Nanobody substitutions against a bacterial thioesterase domain-containing protein

The target is a bacterial thioesterase domain-containing protein, possibly a single domain of it: MTGLTREQTEEMKTSLFAPWVQDLNLTIEHAGADRAVVRMPFSERLTRVGGTVCGQAIMALADTSMVFLISGAFGEFRPMTTVTQTTSFMRAIAERDVIAEARLLKLGRTMAFGDVTIRADGEDAPAGHVSSTYAIIPQKG

Starting nanobody, numbered sequentially along the chain: QVQLQESGGGLVQAGGSLRLSCAASGSVTGLGIVTWYRQAPGKQREWVATMWKGGSTNYASSVEGRFTLSRDNAKNTVYLQMNSLKPEDTAVYYCNLIQKQKMYWGQGTQVTVSS

Predicted complex (target, then binder):
Amino acid sequence: MTGLTREQTEEMKTSLFAPWVQDLNLTIEHAGADRAVVRMPFSERLTRVGGTVCGQAIMALADTSMVFLISGAFGEFRPMTTVTQTTSFMRAIAERDVIAEARLLKLGRTMAFGDVTIRADGEDAPAGHVSSTYAIIPQKG
Amino acid sequence: QVQLQESGGGLVQAGGSLRLSCAASGSVTGLGIVTWYRQAPGKQREWVATMWKGGSTNYASSVEGRFTLSRDNAKNTVYLQMNSLKPEDTAVYYCNLIQKQKMYWGQGTQVTVSS
């Protein structure tokens, strides 16, 4: 029913997000009514000491994935802002694309609740989990 | 700096038509994502329709089939053609533009549909 096309997700990437977030070169593989899948390609630039993908990039991926999740649920972008984001890093990821799968837990009129599972490409076991809430910003009128 | 100005609102009888315009001026380098919202008295603002930069459109179910978006890139203007209007369409209609990480709002134009 709702969801976003590939062209629409590309427009969102360039219109909504800071240039440094755009530099993650995210691919929105799915942005449906209650689920979004976002790929962050591996880059040496994301590697921290110890050879693993840095947590800052993983947190940015998760937060960005929530925007596509909620926008997919509406079938359009509405102004929104992160209220909470809690990340559990359970397993390191090295030299692999990172896959974020966001799922909508509840979409209310003014609040959205979701979680994001983080995994290395090619692995089923989660490497991280994110719980997030967003406010849908009321528009002045 | 970008400014948006809505126009084309007014009073119309049920079943009638109006065309709203959202004109962007100032430092406009082409239209980004343009969205129409509306707000009836005592109610929350609701999404109506979105014109994406690439030309695709999405409509709220309550207006699909009756409202049509179009644009004139030379004038940096998006139009909302509203046909088969109903009293439930009575609201202030607001235009929103998202462009280069910035969001702009117009002042709104009143649409009143009498029964």
């Amino acid at each position: 029913m709702t969801g976003l096309t590939r062209e629409q997700t590309e427009e969102m990437k360039t219109s909504l997000f800071a240039p440094w977030v755009q530099d993650l070169n995210l691919t929105i593989e799915h942005a449906g009514a209650d689920r979004a899948v976002v790929r962050m390609p591996f880059s040496e630039r994301l590697t921290r000491v110890g050879g693993t993908v840095c947590g800052q990039a993983i947190m940015a991926l998760a937060d960005t994935s929530m925007v596509f999740l909620i926008s997919g649920a509406f079938g359009e972008f509405r102004p929104m802002t992160t209220v909470t984001q809690t990340t559990s890093f359970m397993r390191a990821i090295a030299e692999r694309d990172v896959i974020a799968e966001a799922r909508l837990l509840k979409l209310g009129r003014t609040m959205a609740f979701g979680d994001v599972t983080i995994r290395a490409d090619g692995e089923d076991a989660p490497a991280g989990h994110v719980s997030s809430t967003y406010a849908i910003i009321p528009q002045k009128g | 700096q970008v400014q948006l100005q809505e126009s084309g609102g007014g009073l119309v009888q049920a079943g009638g038509s109006l065309r709203l315009s959202c004109a962007a001026s100032g430092s406009v380098t082409g239209l980004g994502i343009v969205t129409w919202y509306r707000q009836a008295p005592g109610k929350q603002r609701e999404w109506v329709a979105t014109m994406w930069k690439g030309g695709s459109t999405n409509y709220a179910s309550s207006v699909e089939g009756r409202f049509t978006l179009s644009r004139d890139n030379a004038k940096n203007t998006v139009y909302l053609q509203m046909n088969s209007l109903k009293p439930e369409d009575t609201a202030v209609y607001y235009c929103n533009l998202i462009q280069k990480q910035k969001m702009y709002w117009g002042q709104g134009t009143q649409v009143t549909v009498s029964s």

Every structure and binding effect described here is computed, and none is measured.

Trial 1. G54N adds a side chain to a CDR2 glycine whose backbone hydrogen-bonds to target E11. Predicted affinity decreases, and the starting design remains the parent. N54 only grazes target E7 and E11, and the backbone bond is gone. Binder I33 gains contact with E11, but binder R45 and W105 lose hydrogen bonds to the target's C-terminal tail, suggesting a shift across the interface.

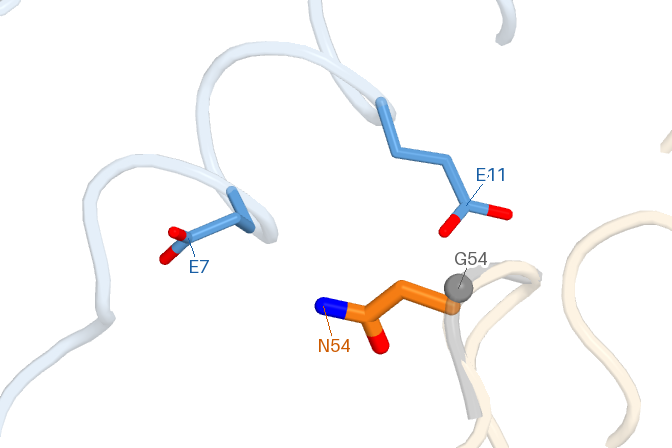
G54N beside target E7 and E11, with the old side chain gray, the new one orange and target residues blue. Throughout, dashed lines are the polar contacts of just the one model drawn; the discussion ignores those that don't recur across predictions.

Trial 2. I33P/W52Q changes a CDR1 isoleucine that brushes target E11 and S15, and a CDR2 tryptophan that lies against target L4, Q8, E11 and M12. The pair scores far below the parent. No reliable pose emerges. Either losing the ring or constraining the backbone with proline could be responsible.

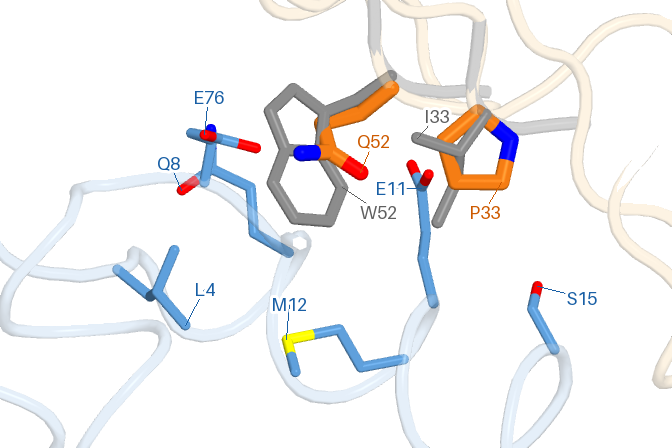
I33P/W52Q overlaid on the parent's pose, near target L4, Q8, E11, M12 and S15.

Trial 3. Q101V replaces a CDR3 glutamine whose side chain hydrogen-bonds to the backbone of target T14 and F17. The glutamine also rests on target S15 and shares a backbone hydrogen bond with it. The substitution is predicted to impair binding. Valine keeps the S15 bond and contacts target L16 and F17, while binder W105 loses its bond to target Q139. Nonpolar contact apparently does not repay the loss of the amide's bonds.

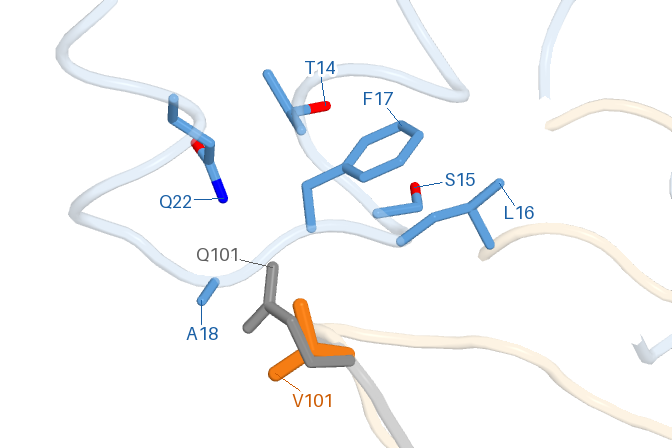
Q101V with target T14, S15, L16 and F17.

Trial 4. S56R puts a long, positive side chain in place of a CDR2 serine that hydrogen-bonds to target Q8. By the model, this variant is much less likely to bind. Its placement is uncertain, but arginine may be too long to reproduce serine's close polar contact.

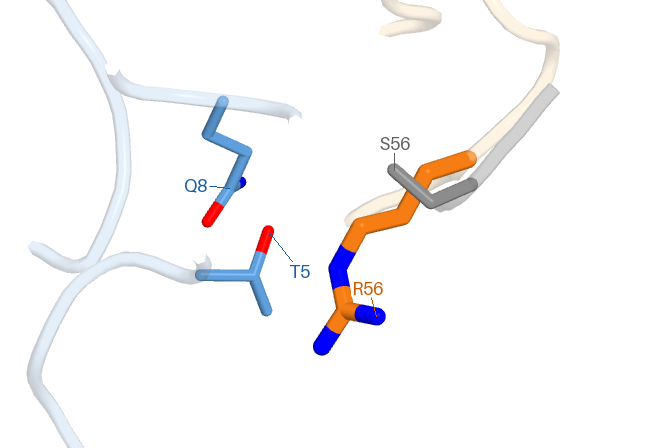
S56R with target T5 and Q8.

Trial 5. I33V/T35N alters two CDR1 residues: I33 lightly touches target E11 and S15, and T35 has no consistent target contact. Predicted affinity decreases sharply, and the complex has no dependable pose. The parent's sparse contacts here do not explain so large a drop, and neither substitution can be singled out.

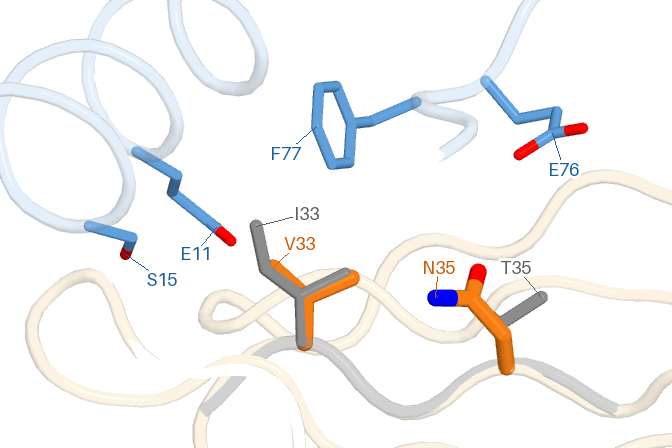
I33V/T35N overlaid on the parent's pose, near target E11, S15, E76 and F77.

Trial 6. I33Y exchanges the same isoleucine, at the edge of target E11 and S15, for a larger aromatic residue. It scores far below the parent. The model cannot place the binder with confidence; possibly the space beside this target helix is too tight for tyrosine.

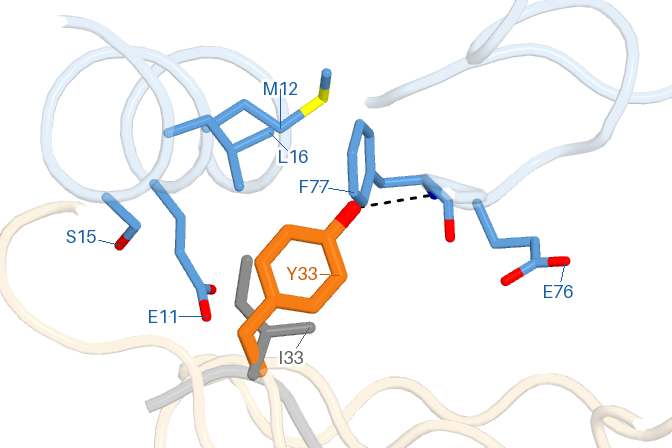
I33Y with target E11, M12, S15, L16, E76 and F77.

Trial 7. W52Q, now alone, replaces the ring that covers target L4, Q8, E11 and M12 with a flexible amide. It is predicted to impair binding severely, leaving no trustworthy pose. Glutamine probably cannot supply the broad nonpolar face that suits this patch. This substitution would suffice to explain trial 2, so the effect of I33P remains unknown.

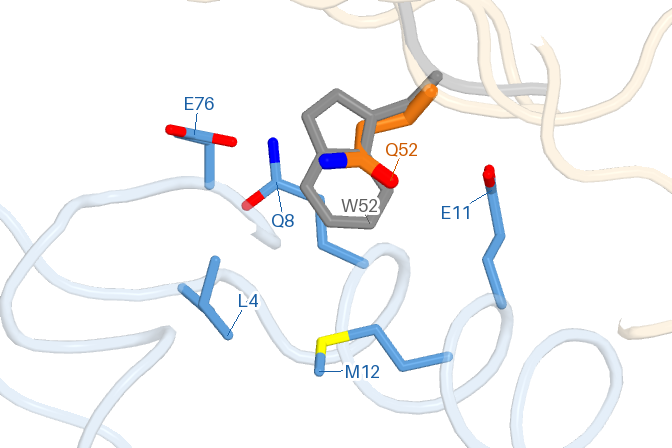
W52Q overlaid on the parent's pose, near target L4, Q8, E11 and M12.

Trial 8. Q101G removes the side chain that bonds to the backbone of target T14 and F17 and leans on S15. The variant is far less likely to bind, by the model, and its contacts cannot be assigned. Glycine lacks both the amide and the packing that valine offers, and it may loosen CDR3, which would fit a larger penalty than in trial 3.

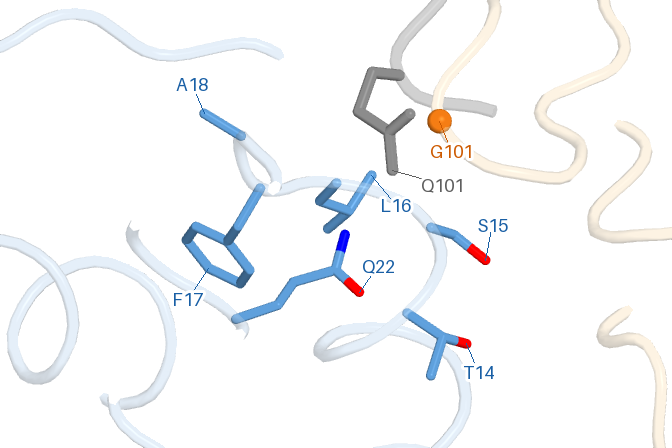
Q101G with target T14, S15, L16 and F17.

Trial 9. I98P changes a CDR3 isoleucine seated against target S15, L16 and F77. A large decrease in predicted affinity follows, with no well-defined pose. Proline likely fills this mostly hydrophobic site poorly, and its restricted backbone could distort the loop.

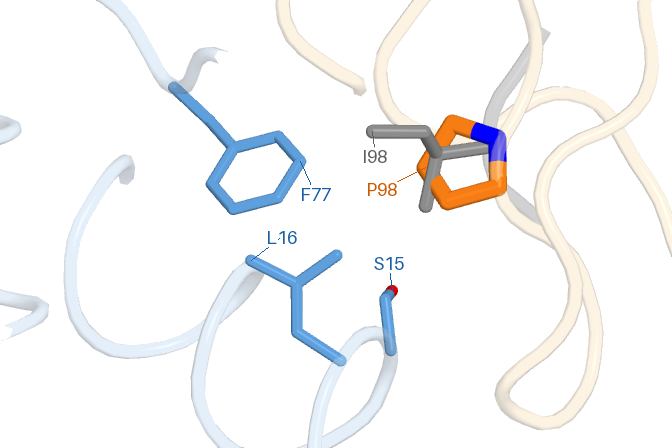
I98P with target S15, L16 and F77.

Trial 10. N58T shortens a CDR2 side chain that hydrogen-bonds to target Q8. The variant scores below the parent. T58 makes only glancing contact with target Q8 and G75, probably because its hydroxyl cannot reach as far as the amide. Elsewhere, binder W105 gains contact with target G141, and binder R45 loses its bond to the backbone of target K140.

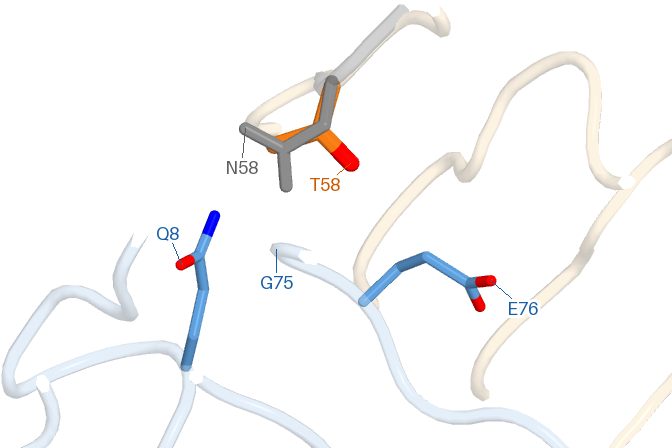
N58T with target Q8, G75 and E76.

Trial 11. T50I makes a CDR2 residue that just reaches target E76 larger and nonpolar. Predicted affinity decreases. Binder I50 and W52 both now press against E76, but binder N58 and W105 lose their hydrogen bonds to target Q8 and Q139, and binder Q101 loses its packing against target S15. Crowding a carboxylate with nonpolar groups is plausibly a poor trade for those interactions.

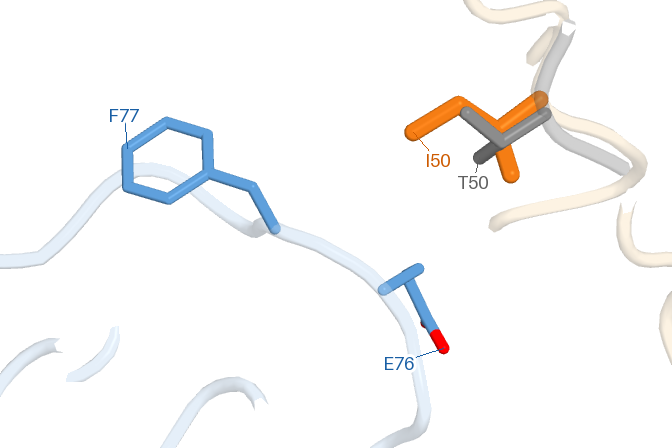
T50I with target E76 and F77.

Trial 12. W52N puts a short amide where tryptophan spans target L4, Q8, E11 and M12. The result falls far below the parent, and no credible pose is found. Together with W52Q, it suggests that this surface needs a flat, hydrophobic partner that neither amide provides.

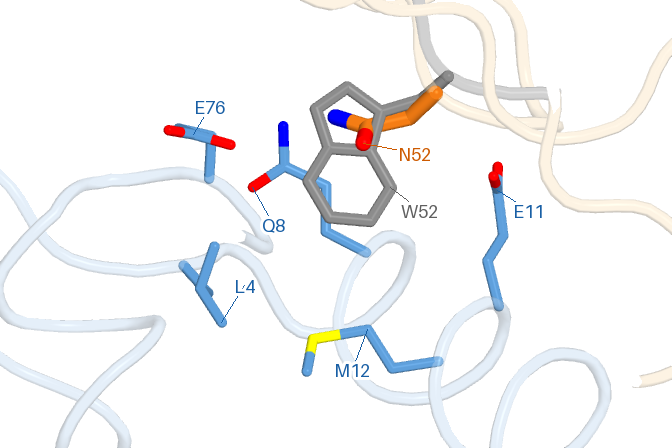
W52N overlaid on the parent's pose, near target L4, Q8, E11 and M12.

Trial 13. T35R replaces the CDR1 threonine, which makes no lasting contact with the target, with arginine. Predicted affinity increases, and this variant becomes the parent. R35 forms a salt bridge with target E76 and a hydrogen bond to the backbone of target F77, while binder Y37 gains contact with target Q139. At the target's tail, binder R45 and W105 lose hydrogen bonds and binder Y94 loses contact with G141. Reaching the acidic residue with a complementary charge appears to outweigh these losses.

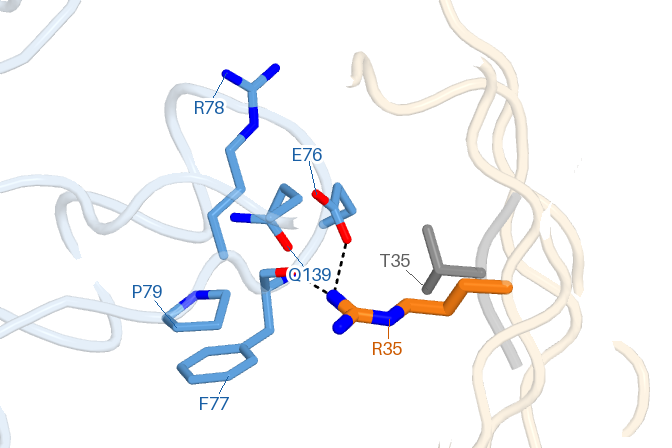
T35R with target E76, F77, R78, P79 and Q139.

Trial 14. Q101M, made on the T35R parent, swaps the glutamine bonded to the backbone of target T14 and F17 for a nonpolar residue of similar length. By the model, it is less likely to bind. Methionine retains the backbone bond with target S15 and lies against target F17 and A18, but both side-chain bonds disappear. As with valine, the missing amide is the likely cost.

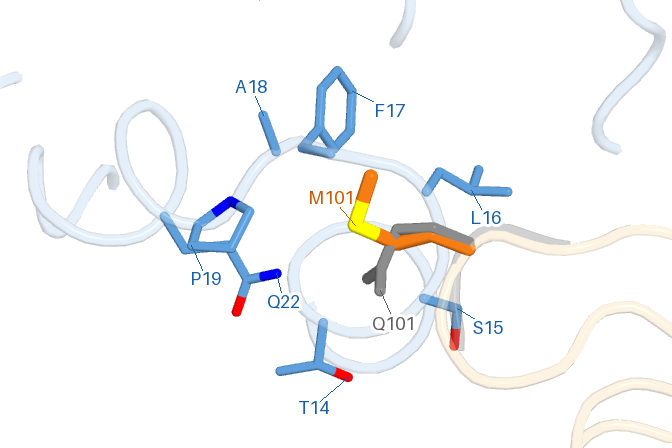
Q101M with target T14, S15, F17 and A18.

Trial 15. W52F/G54K changes two CDR2 residues: the tryptophan over target L4, Q8, E11 and M12, and the glycine whose backbone bonds to E11. The pair is predicted to improve binding and joins T35R in the parent. F52 rests on target Q8 and E11, while K54 keeps the backbone bond and adds contact with target E7. Binder N58 gains a bond to the backbone of target G75. Phenylalanine seems to preserve enough aromatic surface, and lysine may suit the acidic helix face, although no salt bridge is seen. Neither substitution can be credited separately.

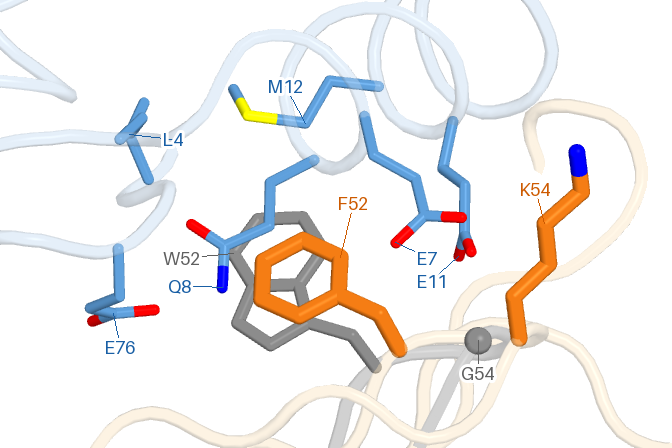
W52F/G54K with target L4, E7, Q8, E11 and M12.

Trial 16. N58W replaces an asparagine that now touches target M1 and hydrogen-bonds to target Q8 and the G75 backbone. Predicted affinity decreases steeply, and the binder's position becomes uncertain. The indole probably cannot reproduce the amide's bridge between two target segments, and it may crowd the target's N-terminus.

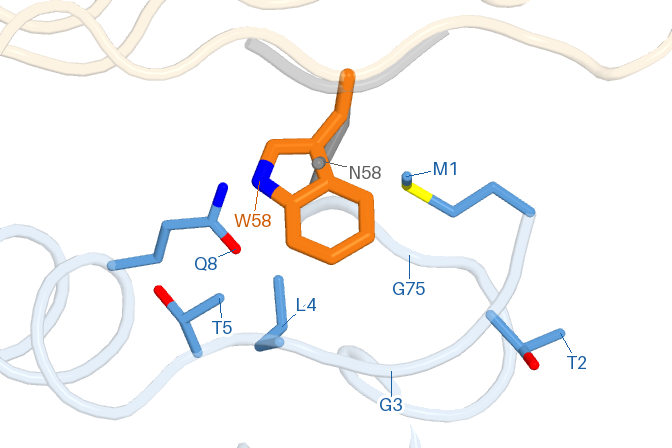
N58W overlaid on the parent's pose, near target M1, L4, Q8 and G75.

Trial 17. K53P changes a CDR2 lysine that lies against target E11 and bonds to it through the binder backbone. The variant scores above the parent and is carried forward. P53 keeps the packing without the hydrogen bond. Binder I33 now settles against target M12 and S15, and binder Q101 against target F17, while binder F52 loses its packing on target E11. Proline may hold CDR2 in a shape that seats the neighboring loops more closely.

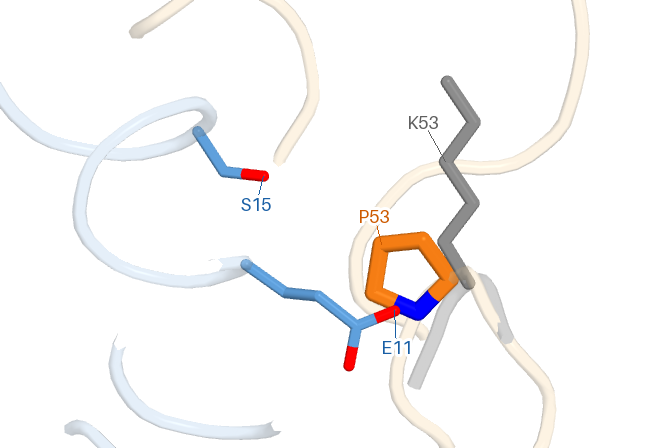
K53P with target E11 and S15.

Trial 18. P53G/K54Y replaces the proline touching target E11 and the lysine that contacts target E7 and E11 and bonds to E11 through its backbone. The pair is predicted to impair binding greatly, so the parent stands. No reliable pose is available. Added loop flexibility, lost positive charge or tyrosine's bulk could each contribute.

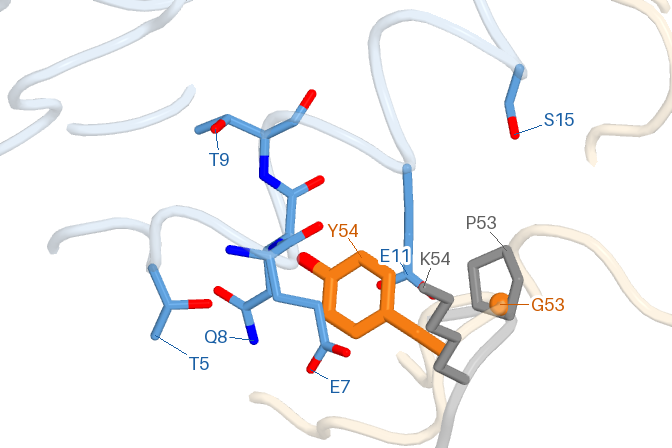
P53G/K54Y overlaid on the parent's pose, near target E7, Q8, E11 and S15.

The best design overall comes from trial 17 and carries T35R/W52F/K53P/G54K. It scores far above the starting nanobody, and its interface is predicted with confidence.

Final sequence: QVQLQESGGGLVQAGGSLRLSCAASGSVTGLGIVRWYRQAPGKQREWVATMFPKGSTNYASSVEGRFTLSRDNAKNTVYLQMNSLKPEDTAVYYCNLIQKQKMYWGQGTQVTVSS

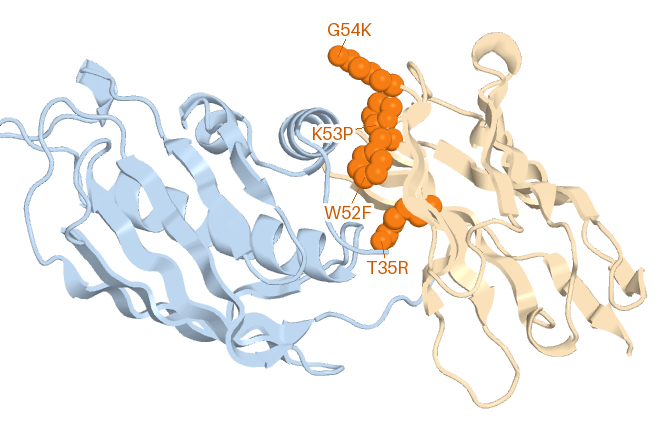
The whole final complex, with the target pale blue, the binder pale orange and side chains that differ from the start as orange spheres.

At the target loop around E76, the predictions favor a long, positive side chain with polar neighbors. In the final model, binder R35 pairs with target E76 and also bonds to target Q139 and the F77 backbone. Binder Y37 and T50 hydrogen-bond to E76, and binder W47 lies against it. Making binder position 50 nonpolar with isoleucine lowers predicted affinity despite adding contact.

Along the target's N-terminal helix, the predictions favor an aromatic ring at binder position 52, proline at 53 and, in combination with F52, lysine at 54 beside target E7 and E11. Binder S56 and N58 supply compact hydrogen-bonding groups for target Q8, and binder I33 fits against target M12 and S15. Amides at 52, threonine at 58 and bulky replacements at 33, 56 or 58 are disfavored.

In CDR3, the predictions favor hydrophobic I98 against target L16 and F77, and glutamine at 101, whose bonds to the target backbone are not made up for by nonpolar packing. Proline, though favored at binder position 53, is one to avoid at 98. Binder M103 covers target P79, and binder R45 and W105 meet the target's tail, but these positions are untested. The tail's hydrogen bonds come and go between variants, so the contacts with the helix and the E76 loop appear the more important ones to preserve.